# Designing a minibinder against a Lin0512 family protein

The target is a Lin0512 family protein from Thermococci.

Target sequence: MKVSEWRRYVIEIGMGIDQHGQDPTKAAIKAIKDAITRVCTVGLLELFELDLERDIKAEILIGVPYSQRVNIEKVKEVIPLPCEKVVKIVEGGLKGPGIALKEFGDKTNEILVAIAFITLYVRR

Starting binder: SARDRRISSAVKYVQNLLKQGFADQALDVFRAAKAKYPAILDPQFRKQFQDFAAEHPEHRDFIDGLLQ

The predicted pose of the binder on its target:
């Protein structure tokens, strides 16, 4: 039995693409926003019996190419729940085949694909 | 009070959703919170929303719509 009061409530997955410019922060942000659109916040009526600041925490796992370039603070800023957030960025995702267009800011022909997991924990 | 803290945290969630461009979700969350806690329309929480609208004028019409 877990000693912690925290229990896993929901896991959501998102995908984000940075088609041009090879910007892993943009890909990661799009992945998080995609995951957020899948979180059914209306279906979380039991959450309003909770203090969303103190009784929720979010663990965010992001896999993306060039992960060390990601601006973690910008990633945290786009998560709207007013709770504690722990963000972990790892090397992952995919580099897809694209076409380099200089006017779009491309350095390579790579399309960056990021994957995000948002895990919400609750306590009572 | 614990109820007031829960309502205030829901207001913050609505405001954050709106700031991040999730207007449809912000509306859904507000409606669910109001169904659970009609007191979200009490003066203290109306002020919390109105202070946000003053700081973020681009969202004033949305906030005014919530508080009708």
């Amino acid at each position: 039995m877990k000693v912690s009061e925290w229990r896993r409530y929901v896991i959501e997955i998102g995908m984000g693409i940075d088609q041009h410019g090879q910007d892993p922060t943009k890909a990661a942000i799009k992945a998080i926003k995609d995951a957020i659109t899948r979180v059914c916040t209306v279906g979380l009526l039991e959450l309003f019996e909770l203090d969303l600041e103190r009784d929720i925490k979010a663990e965010i796992l992001i896999g993306v190419p060039y992960s060390q370039r990601v601006n973690i603070e910008k990633v945290k800023e786009v998560i709207p729940l007013p709770c504690e957030k722990v963000v972990k960025i790892v090397e992952g995702g995919l580099k897809g085949p694209g076409i380099a267009l200089k006017e779009f800011g491309d350095k390579t022909n790579e399309i960056l694909v990021a994957i995000a997991f948002i895990t919400l924990y609750v306590r009572r | 009070s614990a109820r007031d803290r829960r309502i205030s945290s829901a207001v913050k969630y609505v405001q954050n959703l709106l700031k991040q461009g999730f207007a449809d979700q912000a509306l859904d969350v507000f409606r669910a919170a109001k169904a659970k806690y009609p007191a979200i329309l009490d003066p203290q929480f109306r002020k919390q929303f109105q202070d946000f609208a003053a700081e973020h004028p681009e969202h004033r019409d949305f906030i005014d719509g919530l508080l009708q």

All structures and outcomes here come from structure prediction rather than measurement, so real binding may differ.

## 1. Position 16

Replacing binder N to R at position 16 is predicted to be advantageous. In the first helix, N16 lies against target P80 and hydrogen bonds to its backbone. R16 bonds to the L81 backbone instead and touches both P80 and P82, while binder R6 gains a salt bridge to target E49 and R5 loses one to D51. Wider coverage of the proline-rich loop may offset the positive charge now close to target K85. This variant becomes the parent, the design on which further replacements are made.

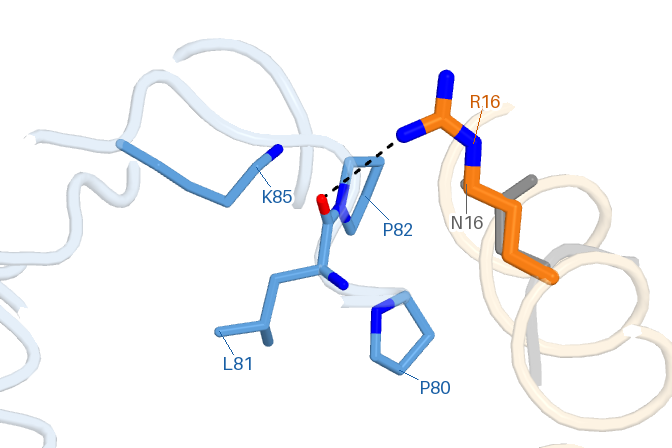
N to R at position 16 beside target P80, L81, P82 and K85, with the old side chain gray, the new one orange and target residues blue. Here and below, any dashes link polar atoms that lie close in one sampled model; the description keeps to bonds found in a majority of the models.

## 2. Positions 25 and 32

With Q to V at position 25 and A to V at position 32, predicted binding is much weaker. Both sit in the binder's second helix. Q25 rests on target T37, whereas V25 finds no lasting partner. V32 keeps alanine's contacts with target V42 and L45 and adds E46. Lost reach or valine's poor fit in helices could be responsible, and the parent is kept.

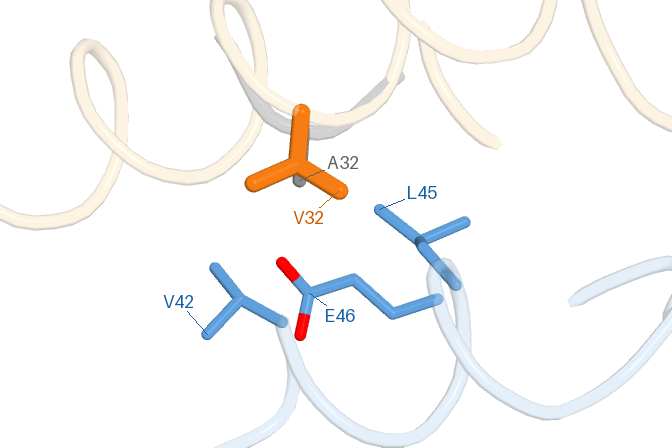
A to V at position 32, with target V42, L45 and E46.

## 3. Positions 22 and 32

F to H at position 22, together with A to Y at position 32, is expected to hurt badly. From the binder's loop, F22 covers target K33, I36, T37 and P80, but the more polar H22 holds none of them. Y32 trades target V42 for F48 and bonds to the L45 backbone, and the binder shifts. Losing a hydrophobic anchor and adding bulk are both plausible causes. The parent stays.

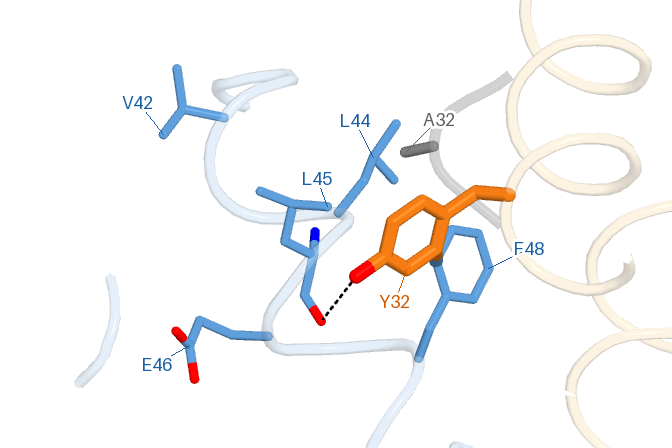
A to Y at position 32, with target V42, L44, L45, E46 and F48.

## 4. Position 9

S to L at position 9 comes out behind in the prediction. Binder S9, in the first helix, hydrogen bonds to the backbone of target L52. Leucine touches L52, E53 and P82 but has no hydroxyl to make that bond, and binder R6 loses its salt bridge to target E49. A small polar side chain seems to suit this exposed backbone better, so S9 is retained.

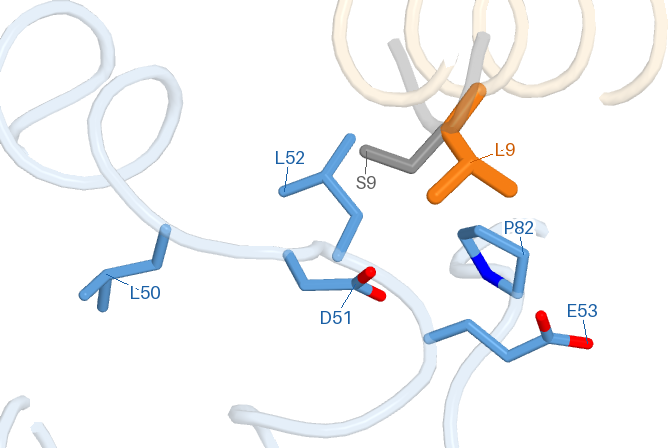
S to L at position 9, with target D51, L52, E53 and P82.

## 5. Position 5

The replacement R to Y at position 5 is predicted to be very damaging. Binder R5, early in the first helix, lies near the like-charged target R54. Y5 makes no stable contact, and the binder docks differently. The local contacts do not explain this, though arginine may complement the acidic stretch around target D51. The parent is unchanged.

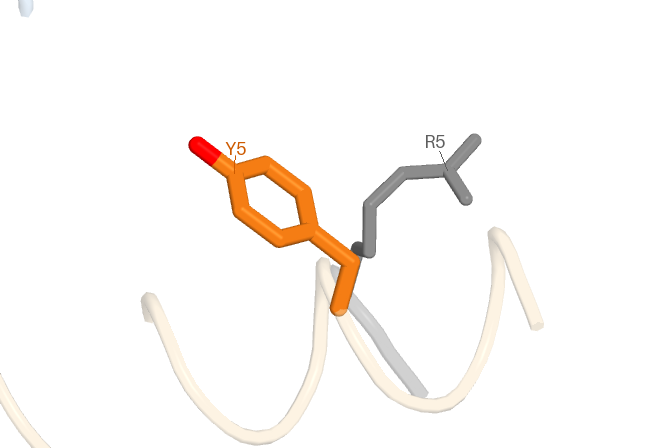
R to Y at position 5, with the old binder overlaid on the new pose and no target residue near enough to draw.

## 6. Positions 10 and 28

Combining A to H at position 10 with D to A at position 28 is predicted to strengthen binding. Binder A10 only grazes target L52, while H10 reaches from the first helix to both L45 and L52. Position 28, in the second helix, just brushes target V42 either way, and binder Y13 gains a hydrogen bond to target T41. The ring may fill space between the leucines, and removing an acid may suit the nonpolar surroundings, but their shares cannot be separated. Both replacements enter the parent.

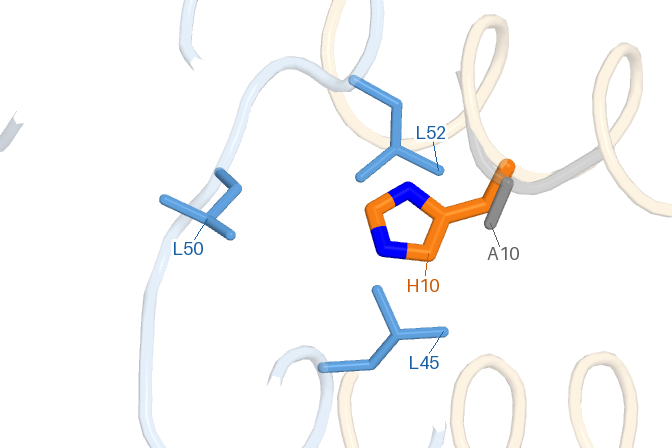
A to H at position 10, with target L45, L50 and L52.

## 7. Positions 10 and 36

The variant with H to L at position 10 and K to R at position 36 falls far behind in the prediction. Binder L10 touches the same target leucines as histidine. In the second helix, K36 bonds to the backbone of target L45, E46 and F48 and forms a salt bridge with E49. R36 keeps the bridge but only the E46 backbone bond. Binder S9 also loses its bond to target L52, and R6 its bridge to E49, suggesting a disturbed polar network. Neither replacement is kept.

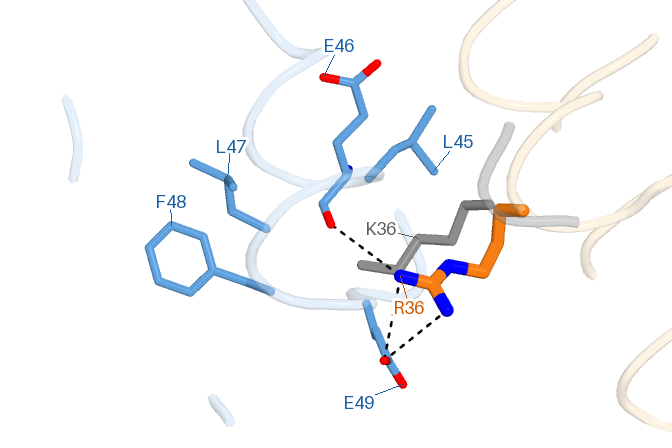
K to R at position 36, with target L45, E46, F48 and E49.

## 8. Positions 5 and 13

Predicted binding is far weaker with R to M at position 5 and Y to V at position 13. Binder R5 lies beside target R54, while Y13, midway along the first helix, bonds to target T41 and nestles among L52, P80, L81 and P82. The variant cannot be placed reliably on the target. Valine is probably too short for this hydrophobic site, although losing R5 may also matter. The parent stands.

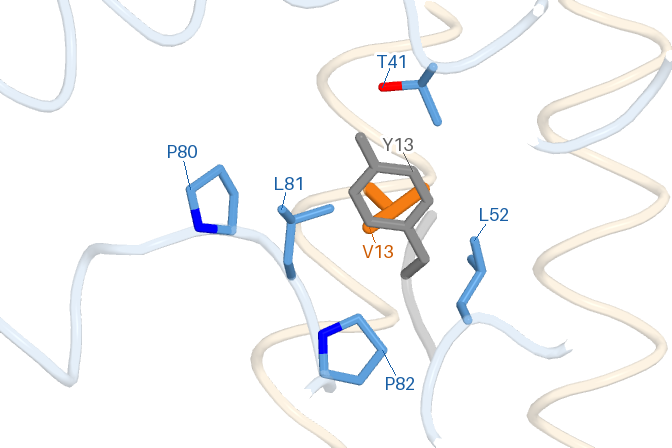
Y to V at position 13, with target T41, L52, P80, L81 and P82.

## 9. Position 20

Q to R at position 20 is predicted to weaken binding. At the end of the binder's first helix, Q20 bonds to the target E77 backbone and touches V78, while its own backbone bonds to target K33. R20 adds target I79 and P80 but loses the K33 bond. A positive charge near that lysine may cost more than the added contacts return, and Q20 stays.

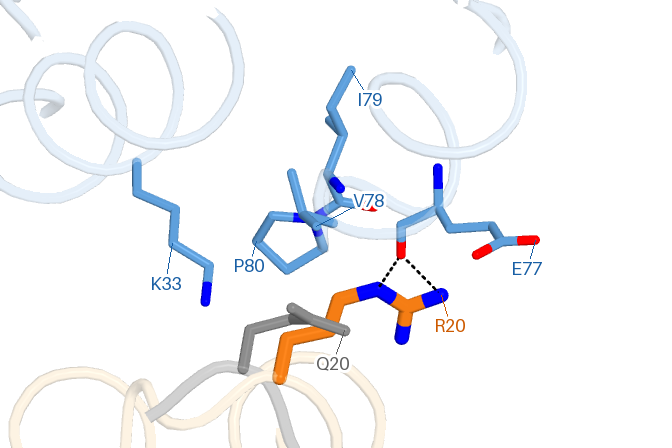
Q to R at position 20, with target K33, E77, V78, I79 and P80.

## 10. Positions 14 and 16

V to I at position 14, paired with R to N at position 16, comes out ahead in the prediction. Binder N16 gives up target P82, regains its bond to the P80 backbone and removes the charge near K85. Neither residue at position 14 has a lasting target contact, so isoleucine may act within the binder's fold. Since arginine was favored in variant 1, the preference at 16 may depend on context, or I14 may supply the gain. This variant is the new parent.

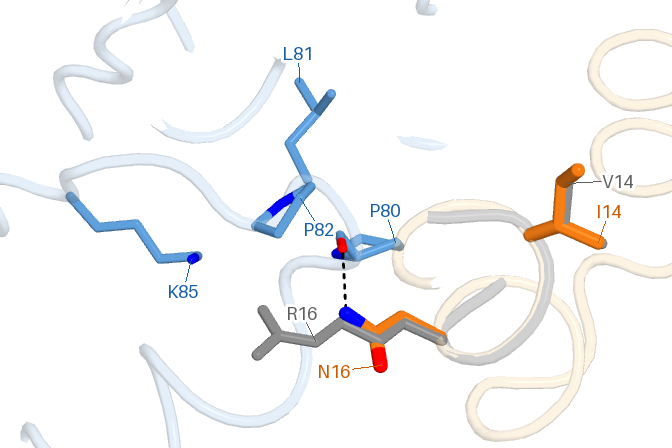
R to N at position 16 and V to I at position 14, with target P80, L81, P82 and K85.

## 11. Position 36

On its own, K to R at position 36 is predicted to be tolerated, with little change. Binder R36 keeps the salt bridge to target E49 and the backbone bonds to L45 and E46, losing the one to F48. Binder Y37 also loses its bond to E49. Either long cation seems adequate, which casts suspicion on L10 in variant 7, although the parent differed there. K36 is retained.

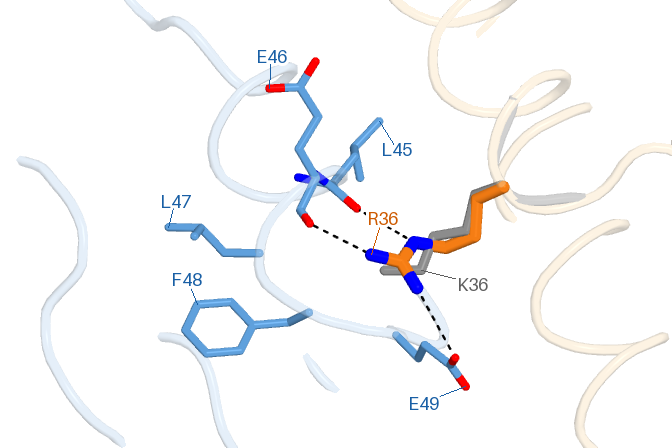
K to R at position 36, with target L45, E46, F48 and E49.

## 12. Positions 13 and 17

Y to P at position 13 with L to I at position 17 is expected to hurt severely. In the parent, binder Y13 spans target T41, L52 and P80 to P82, and L17 leans on P80. The variant has no dependable docking position. Proline removes the ring and probably disrupts the first helix, obscuring any effect of I17. Both replacements are dropped.

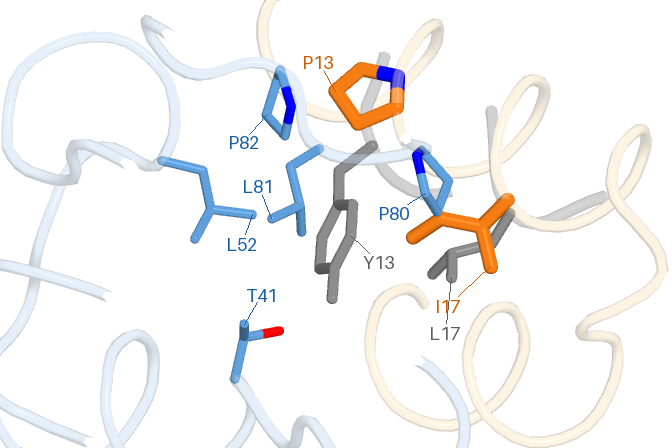
Y to P at position 13 and L to I at position 17, with target T41, L52, P80, L81 and P82.

## 13. Positions 5 and 6

Together, R to Y at position 5 and R to N at position 6 are predicted to be strongly damaging. Binder Y5 leaves target R54 and only skims D51. R6 stretches along target E49, L50 and D51, whereas N6 touches L50 and bonds to the D51 backbone. Removing both positive charges beside acidic residues is a plausible cause, but Y5 alone already fared poorly, so the cost of N6 is unclear. The parent keeps both arginines.

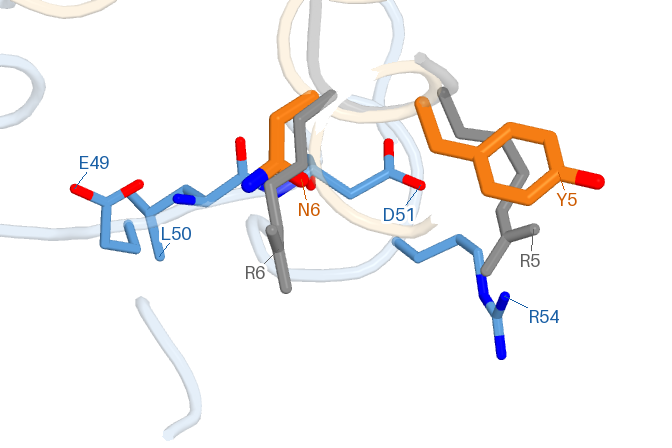
R to N at position 6 and R to Y at position 5, with target E49, L50, D51 and R54.

## 14. Positions 13 and 37

For Y to L at position 13 and Y to F at position 37, predicted binding is much weaker. Binder L13 still reaches target L52, P80 and L81 and adds L44, but loses T41 and P82. Y37, just past the binder's second helix, bonds to target E49, while F37 lies against F48 instead. Each replacement removes a bonding hydroxyl, which hydrophobic contact apparently cannot make up for. Neither is carried forward.

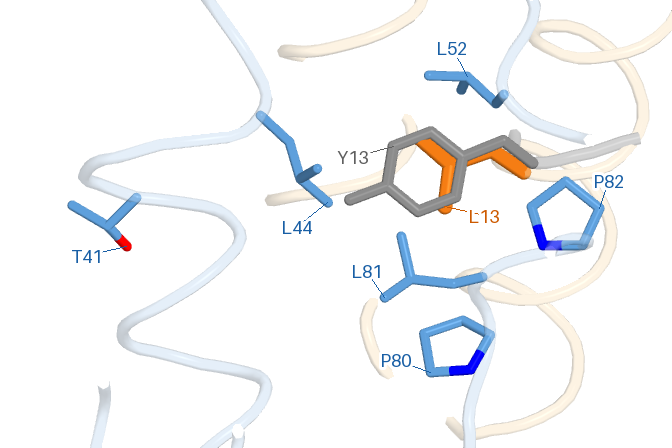
Y to L at position 13, with target T41, L44, L52, P80, L81 and P82.

## 15. Positions 3 and 36

R to E at position 3 plus K to R at position 36 comes out about level in the prediction. Binder position 3, early in the first helix, has no lasting target contact with either charge. R36 behaves as in variant 11, holding target L45, E46 and E49. The charge reversal probably falls outside the interface, and the parent remains.

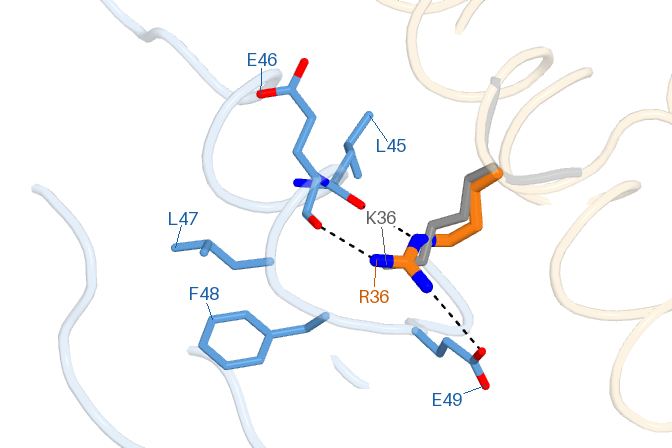
K to R at position 36, with target L45, E46, F48 and E49.

## 16. Positions 20 and 36

Q to P at position 20 alongside K to T at position 36 is predicted to weaken binding sharply. Binder P20 loses glutamine's hydrogen bonds to target K33 and E77 and makes only glancing contact with K33 and V78. The short, neutral T36 bonds to the target L45 backbone but loses E46, F48 and the E49 salt bridge. Either loss could explain the result, and the parent is kept.

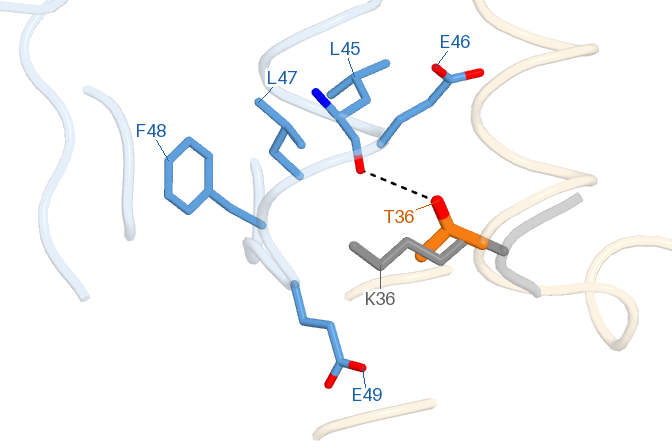
K to T at position 36, with target L45, E46, F48 and E49.

## 17. Positions 22 and 36

With F to T at position 22 and K to H at position 36, the variant ends up far behind in the prediction. Binder T22 loses the ring's hold on target K33, I36 and P80. H36 touches target F48 and E49 without lysine's salt bridge or backbone bonds. Both ends of the interface seem to loosen, and neither replacement is adopted.

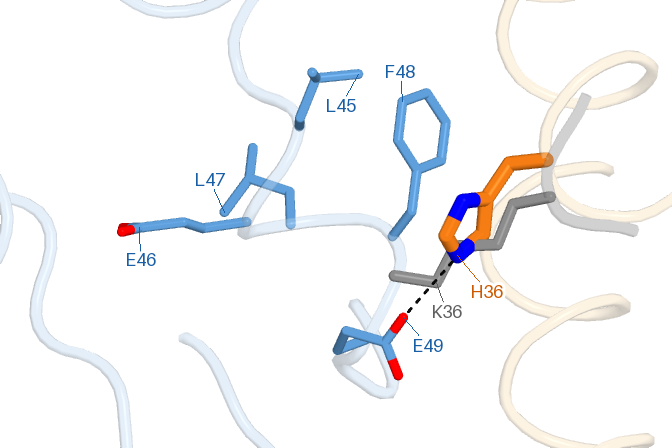
K to H at position 36, with target L45, E46, F48 and E49.

## The final design

Variant 10 is the best overall, with a confidently modelled interface and predicted binding far stronger than at the start. It carries A to H at position 10, V to I at position 14 and D to A at position 28.

Final binder: SARDRRISSHVKYIQNLLKQGFADQALAVFRAAKAKYPAILDPQFRKQFQDFAAEHPEHRDFIDGLLQ

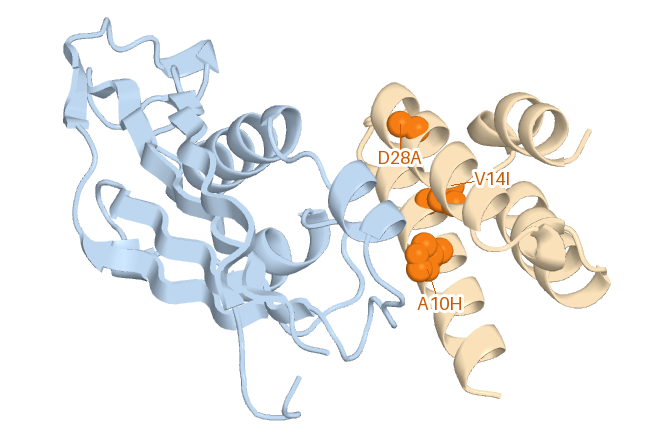
The final complex, with the target pale blue, the binder pale orange and side chains that differ from the start as orange spheres.

## What the target wants from a binder

The predictions favor a hydrophobic center with aromatic anchors: binder Y13 among target T41, L52 and P80 to P82, F22 over K33, I36 and P80, and H10 against L45 and L52. These preferences are inferred from paired replacements.

Around that center, they favor polar side chains that reach the target backbone: binder S9 to L52, Q20 to E77, and N16 or R16 to the proline-rich loop. Position 36 appears to need lysine or arginine for target E49 and the adjacent backbone, supported by binder Y37. R5 and R6 are best kept beside the target's acidic loop, while position 3 tolerates either charge.

The predictions argue against leucine at binder position 9, tyrosine at 5 and arginine at 20. Less certainly, they disfavor shrinking 13 or 22, enlarging 32, leucine at 10, a short neutral residue at 36, and proline in the first helix.